Biochemist: The target is a YfbM family protein from Paenibacillus: MGMIGQYVAMPNEFIVKLAEGSLLLNDVDLQKYEELDIDKSWEGIHFWLTEELNDGEPPQGYVVPLRDEQYLDFGSFGAFYLFVEQVKEAAVYLEGVTEDELKERYDFQTMVEEQIYPLVEGDEQQEFYDYLKVNLDEIGRFYAKSVAEGKGIVFYIF

The starting minibinder is: SEDDYEEKERIAYSKETGEPVKVRFAYFDKSPEGDVDYQVFVKNKIFKPRGIYKASDLDKVLELVKEKFGLQ

This is the structural model for those sequences.
Amino acid sequence: MGMIGQYVAMPNEFIVKLAEGSLLLNDVDLQKYEELDIDKSWEGIHFWLTEELNDGEPPQGYVVPLRDEQYLDFGSFGAFYLFVEQVKEAAVYLEGVTEDELKERYDFQTMVEEQIYPLVEGDEQQEFYDYLKVNLDEIGRFYAKSVAEGKGIVFYIF
Amino acid sequence: SEDDYEEKERIAYSKETGEPVKVRFAYFDKSPEGDVDYQVFVKNKIFKPRGIYKASDLDKVLELVKEKFGLQ
């Protein structure tokens, strides 16, 4: 199966409780909330937008959140939360960024050199771009909807 | 991008604090020769060791992680 990235949108008040530790993510029935599965694209998108494996400068670093400060001990590889205001910052960034800008920052050779998951020998540069871009567009739509509904998000790898 | 990968877990200890640190390894086949790519999670931090590795090199990779992150 590999390492799959998934978003769940929750009322921002629940995100506040997760951050405070008064609500444990393991106690939440995640199937009750709207979700987005971005498959194996999470590391590629994060690196594409931030040029980092970890953290990443906001707002780009909020698109696939891997922030140490907002980490929750959950599942095999952890989870990360964002407050609705942080989701909004990323949504605004995604609305404003042009495809020309995205193509300019896309550096397939560096991604291969950095061993970006799930690249393997023989993967084609444009095919990988298209794979990341389809999922990035889904994130943009998901974030815009979450903001409109007053929701923060939890992202986790499973 | 095949589904084959394996996960392993080891516990190391911070040299500074003595606290346990979970180290997770995900690795999957990279080539017909049996080379693998290691993706290491030191708690929530991603580390990718440089070099050519086999699945049997996990303990070698762990030693690199210990040096990089101040663990024992």

All structures and binding changes here are computed predictions, not lab measurements.

I'm deciding whether to order the binder's N44->G mutant. Does it bind better or worse than the start?

Structural biologist: Better; predicted binding improves. In a binder loop, N44 hydrogen-bonds to target D68 and rests against Y71 and F80, whereas glycine only grazes that patch. Elsewhere, binder E2 gains a salt bridge to target K40, binder Y5 reaches target M3, and binder R24 bonds to the target's G75 backbone. Removing the side chain may let the binder settle more comfortably. This mutant becomes the template for further edits.

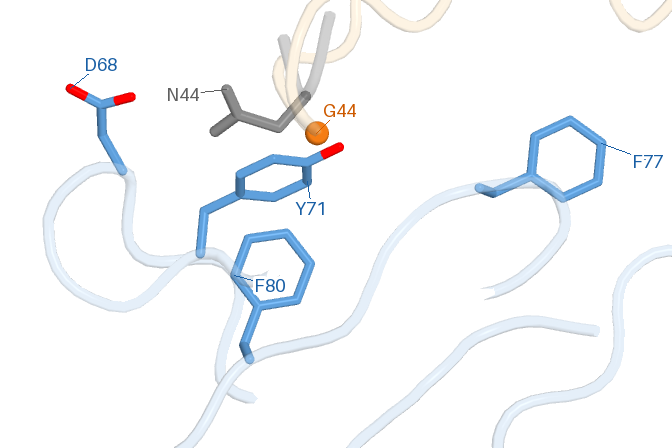
N44->G near target D68, Y71, F77 and F80, with the old side chain gray, the new residue orange and target residues blue. The close-ups each come from a single predicted structure, whose polar contacts are dashed; the text counts only contacts that most of the models share.

Biochemist: If you tried K48->F, what would you anticipate?

Structural biologist: A steep decline in predicted binding. This loop lysine forms a salt bridge with target E43, lies against L53 and Q115, and hydrogen-bonds to the Q115 backbone. Phenylalanine can supply neither polar interaction, which may be the trouble, but the mutant cannot be placed reliably, so its contacts are unknown.

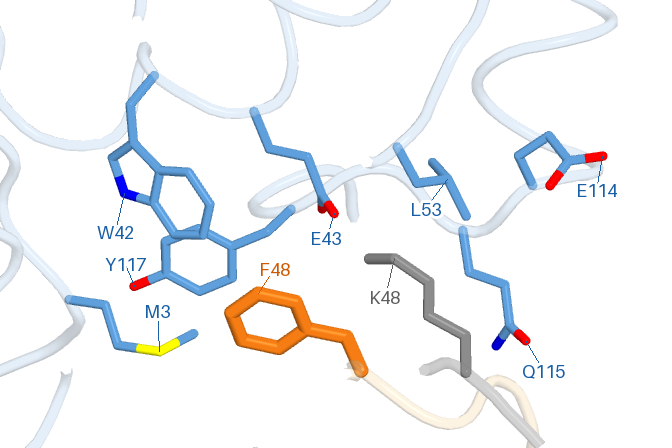
K48->F with target E43, L53, Q115 and their neighbors.

Biochemist: Give me a verdict on E7->L: tighter, looser or the same?

Structural biologist: About the same, as modelled. On the binder's first strand, either side chain lies against target F77. Leucine should suit an aromatic neighbor, but binder E2 loses its salt bridge and binder A26 loses touch with target M3 and F77, perhaps offsetting any gain. The template stays.

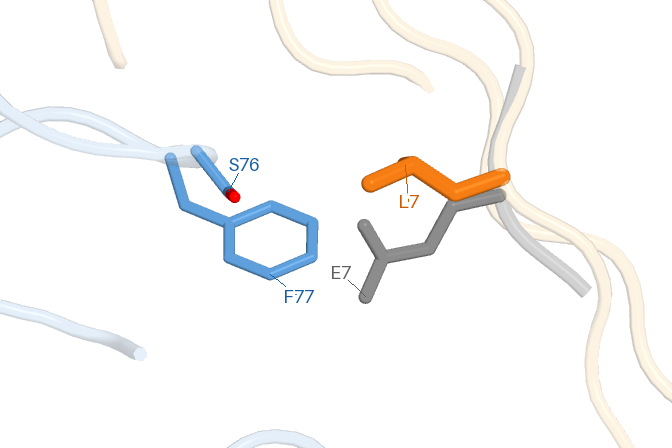
E7->L beside target S76 and F77.

Biochemist: Does E2->L do anything to binding at all?

Structural biologist: Not really; it's predicted to be neutral and isn't kept. The loop glutamate's salt bridge to target K40 goes, and leucine finds no lasting partner. Binder D3 picks up target M1, while binder A26 leaves target F77. That salt bridge seems dispensable.

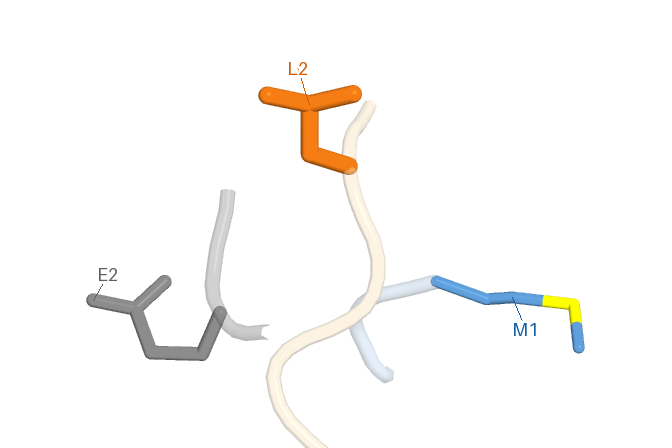
E2->L near target M1, with the old binder overlaid on the new pose.

Biochemist: How does K48->I fare against the template?

Structural biologist: It fares far worse in the prediction. Isoleucine is hydrophobic, like lysine's stem, but lacks the charged tip that engages target E43 and the Q115 backbone. No trustworthy binding arrangement emerges, so blaming that loss is an inference.

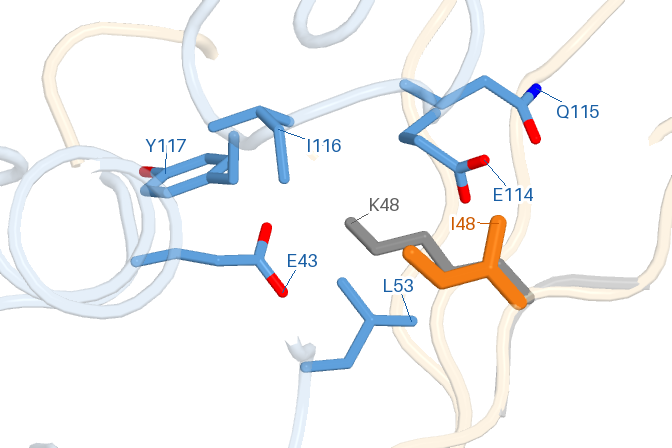
K48->I overlaid on the earlier design's pose, near target E43, L53 and Q115.

Biochemist: Hypothetically, would F28->V + F41->V make binding worse or better?

Structural biologist: Much worse, by the prediction. Binder F28, on the second strand, touches target M3 and Y117, and binder F41, on the third, meets target M3, W42 and F77. V28 merely brushes target Y117 and V120, and V41 retains only target F77. The links from binder E2 to target K40 and binder Q39 to target E43 also go. Valines are probably too short to cover this hydrophobic surface, though I can't divide the blame between them.

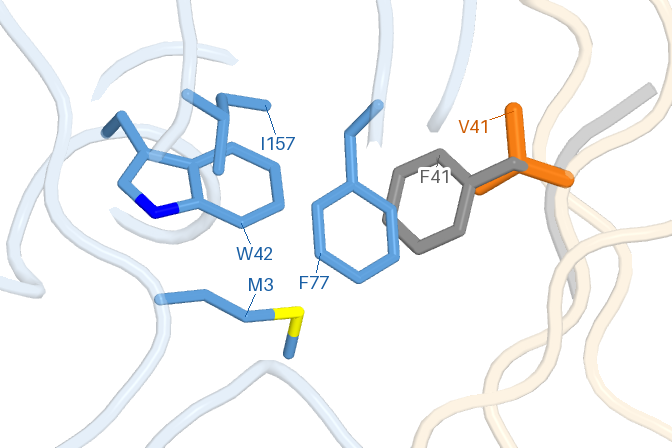
F41->V among target M3, W42, F77 and I157.

Biochemist: Suppose I order Y5->I. Does it bind better or worse than the template?

Structural biologist: Neither; expected binding is about the same. The loop tyrosine lies across target M1, G2 and M3. Isoleucine keeps M1 and G2, and binder D3 gains a salt bridge to target K40. The ring appears unnecessary, though the template retains it.

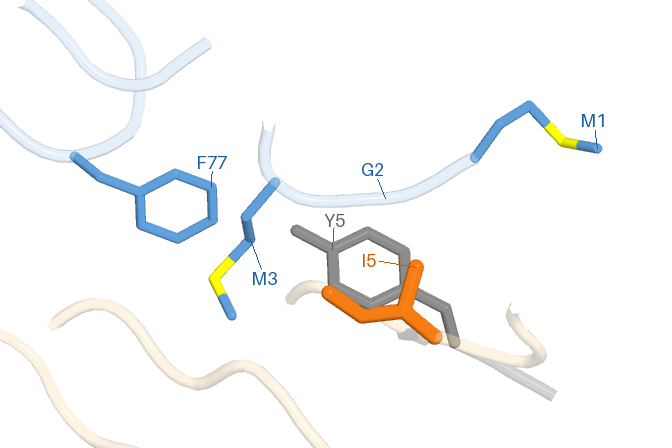
Y5->I alongside target M1, G2, M3 and F77.

Biochemist: What would you anticipate from K45->R + I46->L?

Structural biologist: A decline in computed binding. Both sit on the binder's fourth strand. Arginine preserves lysine's salt bridge to target D55 and contact with D68, and adds contact with N54. Leucine keeps the backbone hydrogen bond to target N54, but leans on E43 instead of W42. Binder Q39 loses its bond to target E43, as do binder E2 and R24 their links to target K40 and G75. Isoleucine's branching may fit the tryptophan better, but neither edit is seen alone.

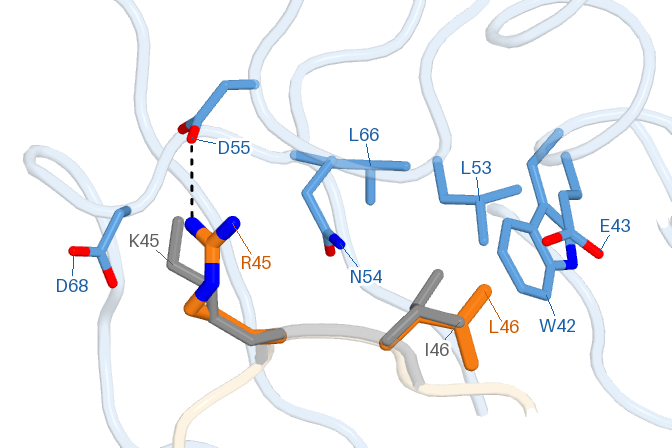
K45->R + I46->L with target W42, E43, N54, D55 and D68.

Biochemist: Your verdict on S1->N: tighter, looser or the same?

Structural biologist: The same, as predicted, so it isn't adopted. Serine at the binder's tip only skims target M1, and asparagine makes no stable contact. There seems little to gain or lose here.

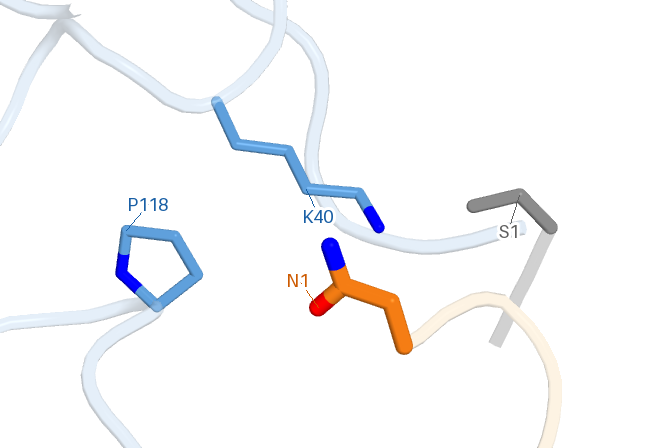
S1->N with target K40 and P118, the old binder overlaid on the new pose.

Biochemist: Does Y5->S change binding at all?

Structural biologist: Not really; it's modelled as neutral. Serine makes only glancing contact with target M1, G2 and M3, where tyrosine sits snugly. Together with the isoleucine mutant, this suggests that the packing there contributes little. The template is unchanged.

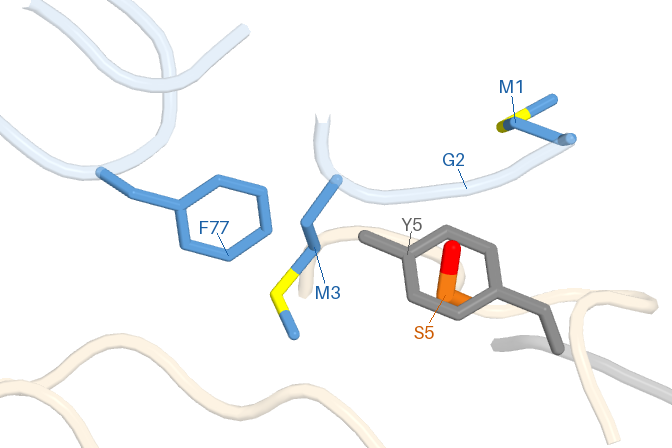
Y5->S next to target M1, G2, M3 and F77.

Biochemist: Briefly, how does R50->Y fare?

Structural biologist: About equally in predicted binding, so arginine stays. From a binder loop, it forms a salt bridge with target E114 and a hydrogen bond to the E113 backbone, while tyrosine holds on to nothing. Water competes for such polar partners, which may be why losing them costs so little.

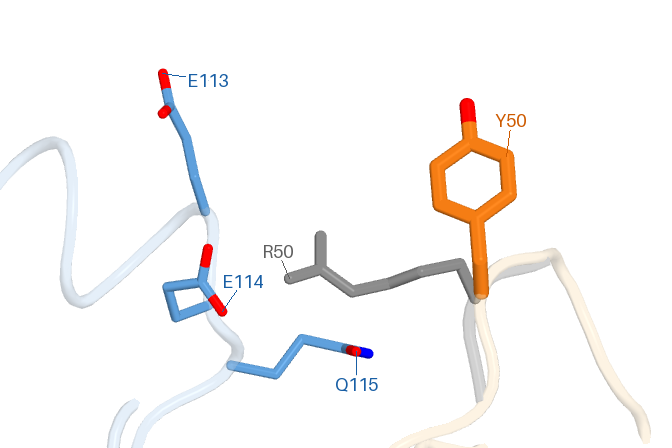
R50->Y near target E113, E114 and Q115.

Biochemist: Would R24->S make this a worse binder or a better one?

Structural biologist: Better, according to the prediction. On the second strand, arginine hydrogen-bonds to the backbone of target G75 and S76 and lies against S76 and F77. Serine keeps the S76 bond and the F77 contact, while binder K22 takes over the bond to target G75. A short polar side chain may fit this target loop with less crowding and less flexibility to give up. The template now carries N44->G + R24->S.

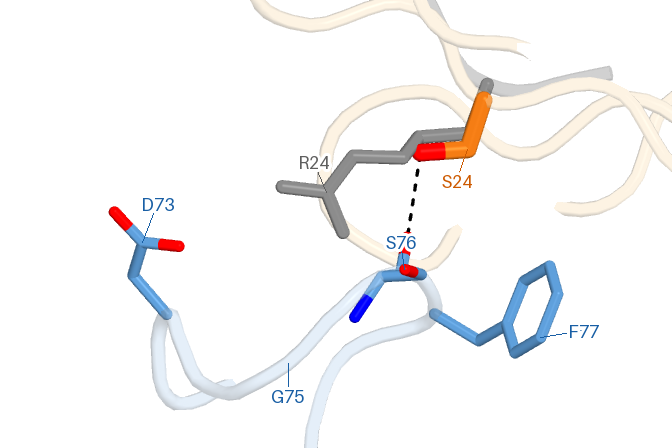
R24->S facing target D73, G75, S76 and F77.

Biochemist: I'm considering ordering E9->Q. Better or worse than that template?

Structural biologist: Neither; computed binding is about level. On the first strand, glutamate hardly reaches target S76, whereas glutamine hydrogen-bonds to it, as does binder E7. These bonds may simply replace bonds to water. The edit isn't carried forward.

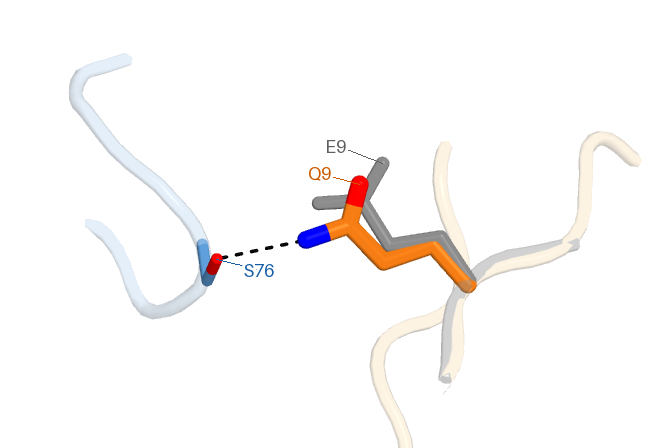
E9->Q beside target S76.

Biochemist: If you tried K48->R, what would you expect?

Structural biologist: A large decline in modelled binding. Arginine preserves the salt bridge to target E43 and the interactions with Q115, but loses lysine's contact with L53. Binder E7 gains a bond to target S76. Those changes don't fully explain such a drop; perhaps the site needs lysine's slim shape as well as its charge.

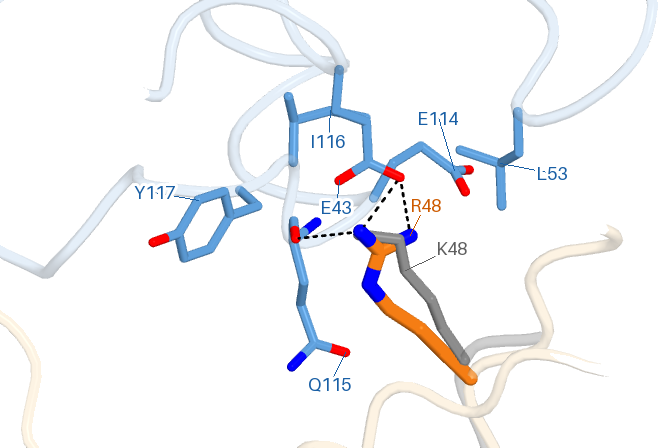
K48->R among target E43, L53, E114 and Q115.

Biochemist: And K43->N + K48->R: tighter, looser or the same?

Structural biologist: Far looser, as computed. At binder loop position 43, asparagine touches target Y71 just as lysine does. R48 again keeps its polar partners and loses target L53. Binder E7 gains its bond to target S76, but binder D37 lets go of target Q115, and binder K45 of target D68. Since K48->R alone does badly, it could account for the drop, leaving the effect of K43->N unclear.

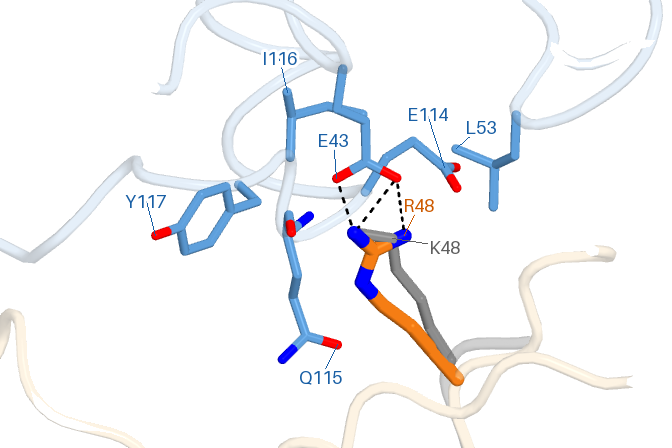
K48->R in the double mutant, with target E43, L53, E114 and Q115.

Biochemist: Does E7->L + Y27->I do anything to binding?

Structural biologist: Yes, it's predicted to strengthen it, and both edits are kept. Binder L7 lies against target S76 as well as F77, where glutamate meets only F77. Binder Y5 also reaches target F77, and binder K48 adds a hydrogen bond to the target's E114 backbone. Position 27, on the second strand, has no persistent target contact before or after, so any effect is presumably indirect, perhaps through isoleucine's preference for strands. E7->L alone is neutral on an earlier template and Y27->I never appears alone, so neither can take the credit.

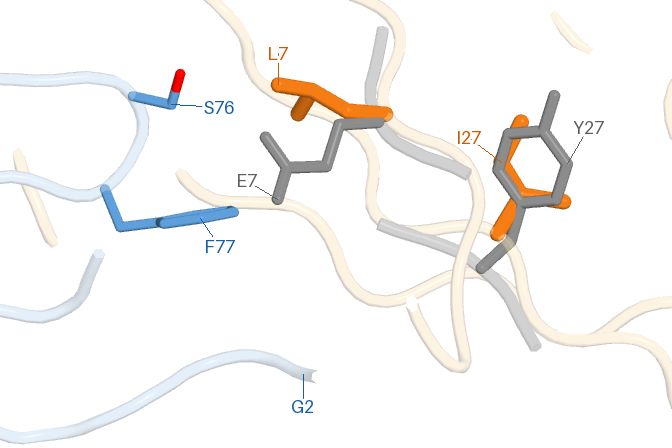
E7->L + Y27->I with target G2, S76 and F77.

Biochemist: Which design comes out best overall?

Structural biologist: The one carrying E7->L + R24->S + Y27->I + N44->G. It is predicted to bind far better than the start, with a confidently modelled interface. Its sequence is: SEDDYELKERIAYSKETGEPVKVSFAIFDKSPEGDVDYQVFVKGKIFKPRGIYKASDLDKVLELVKEKFGLQ

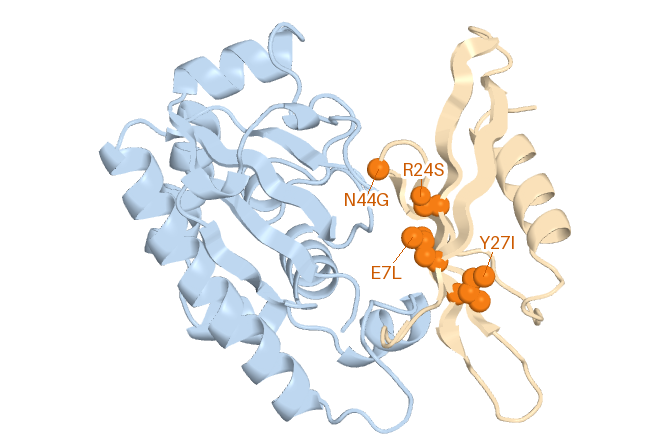
The whole final complex, with the target pale blue, the binder pale orange and side chains that differ from the start as orange spheres.

Biochemist: So what does this target want from a binder?

Structural biologist: Most clearly, the predictions favor lysine at binder position 48, pairing with target E43, lying along L53 and bonding to the E114 and Q115 backbone. They also favor keeping a hydrophobic center, with binder F28 and F41 over target M3, W42, F77 and Y117. Alongside, binder I46 meets target W42 and N54, and binder K45 pairs with target D55. The evidence for those positions comes only from paired edits.

Small residues are favored at binder positions 44 and 24: glycine in the loop, and serine against the target's S76 backbone. Binder L7, beside target F77, is favored in company with I27. Binder positions 1, 2, 5, 9 and 50 tolerate the substitutions tried, even when contacts come or go. The predictions argue against shrinking both phenylalanines to valine, combining K45->R + I46->L, or replacing K48, even with arginine.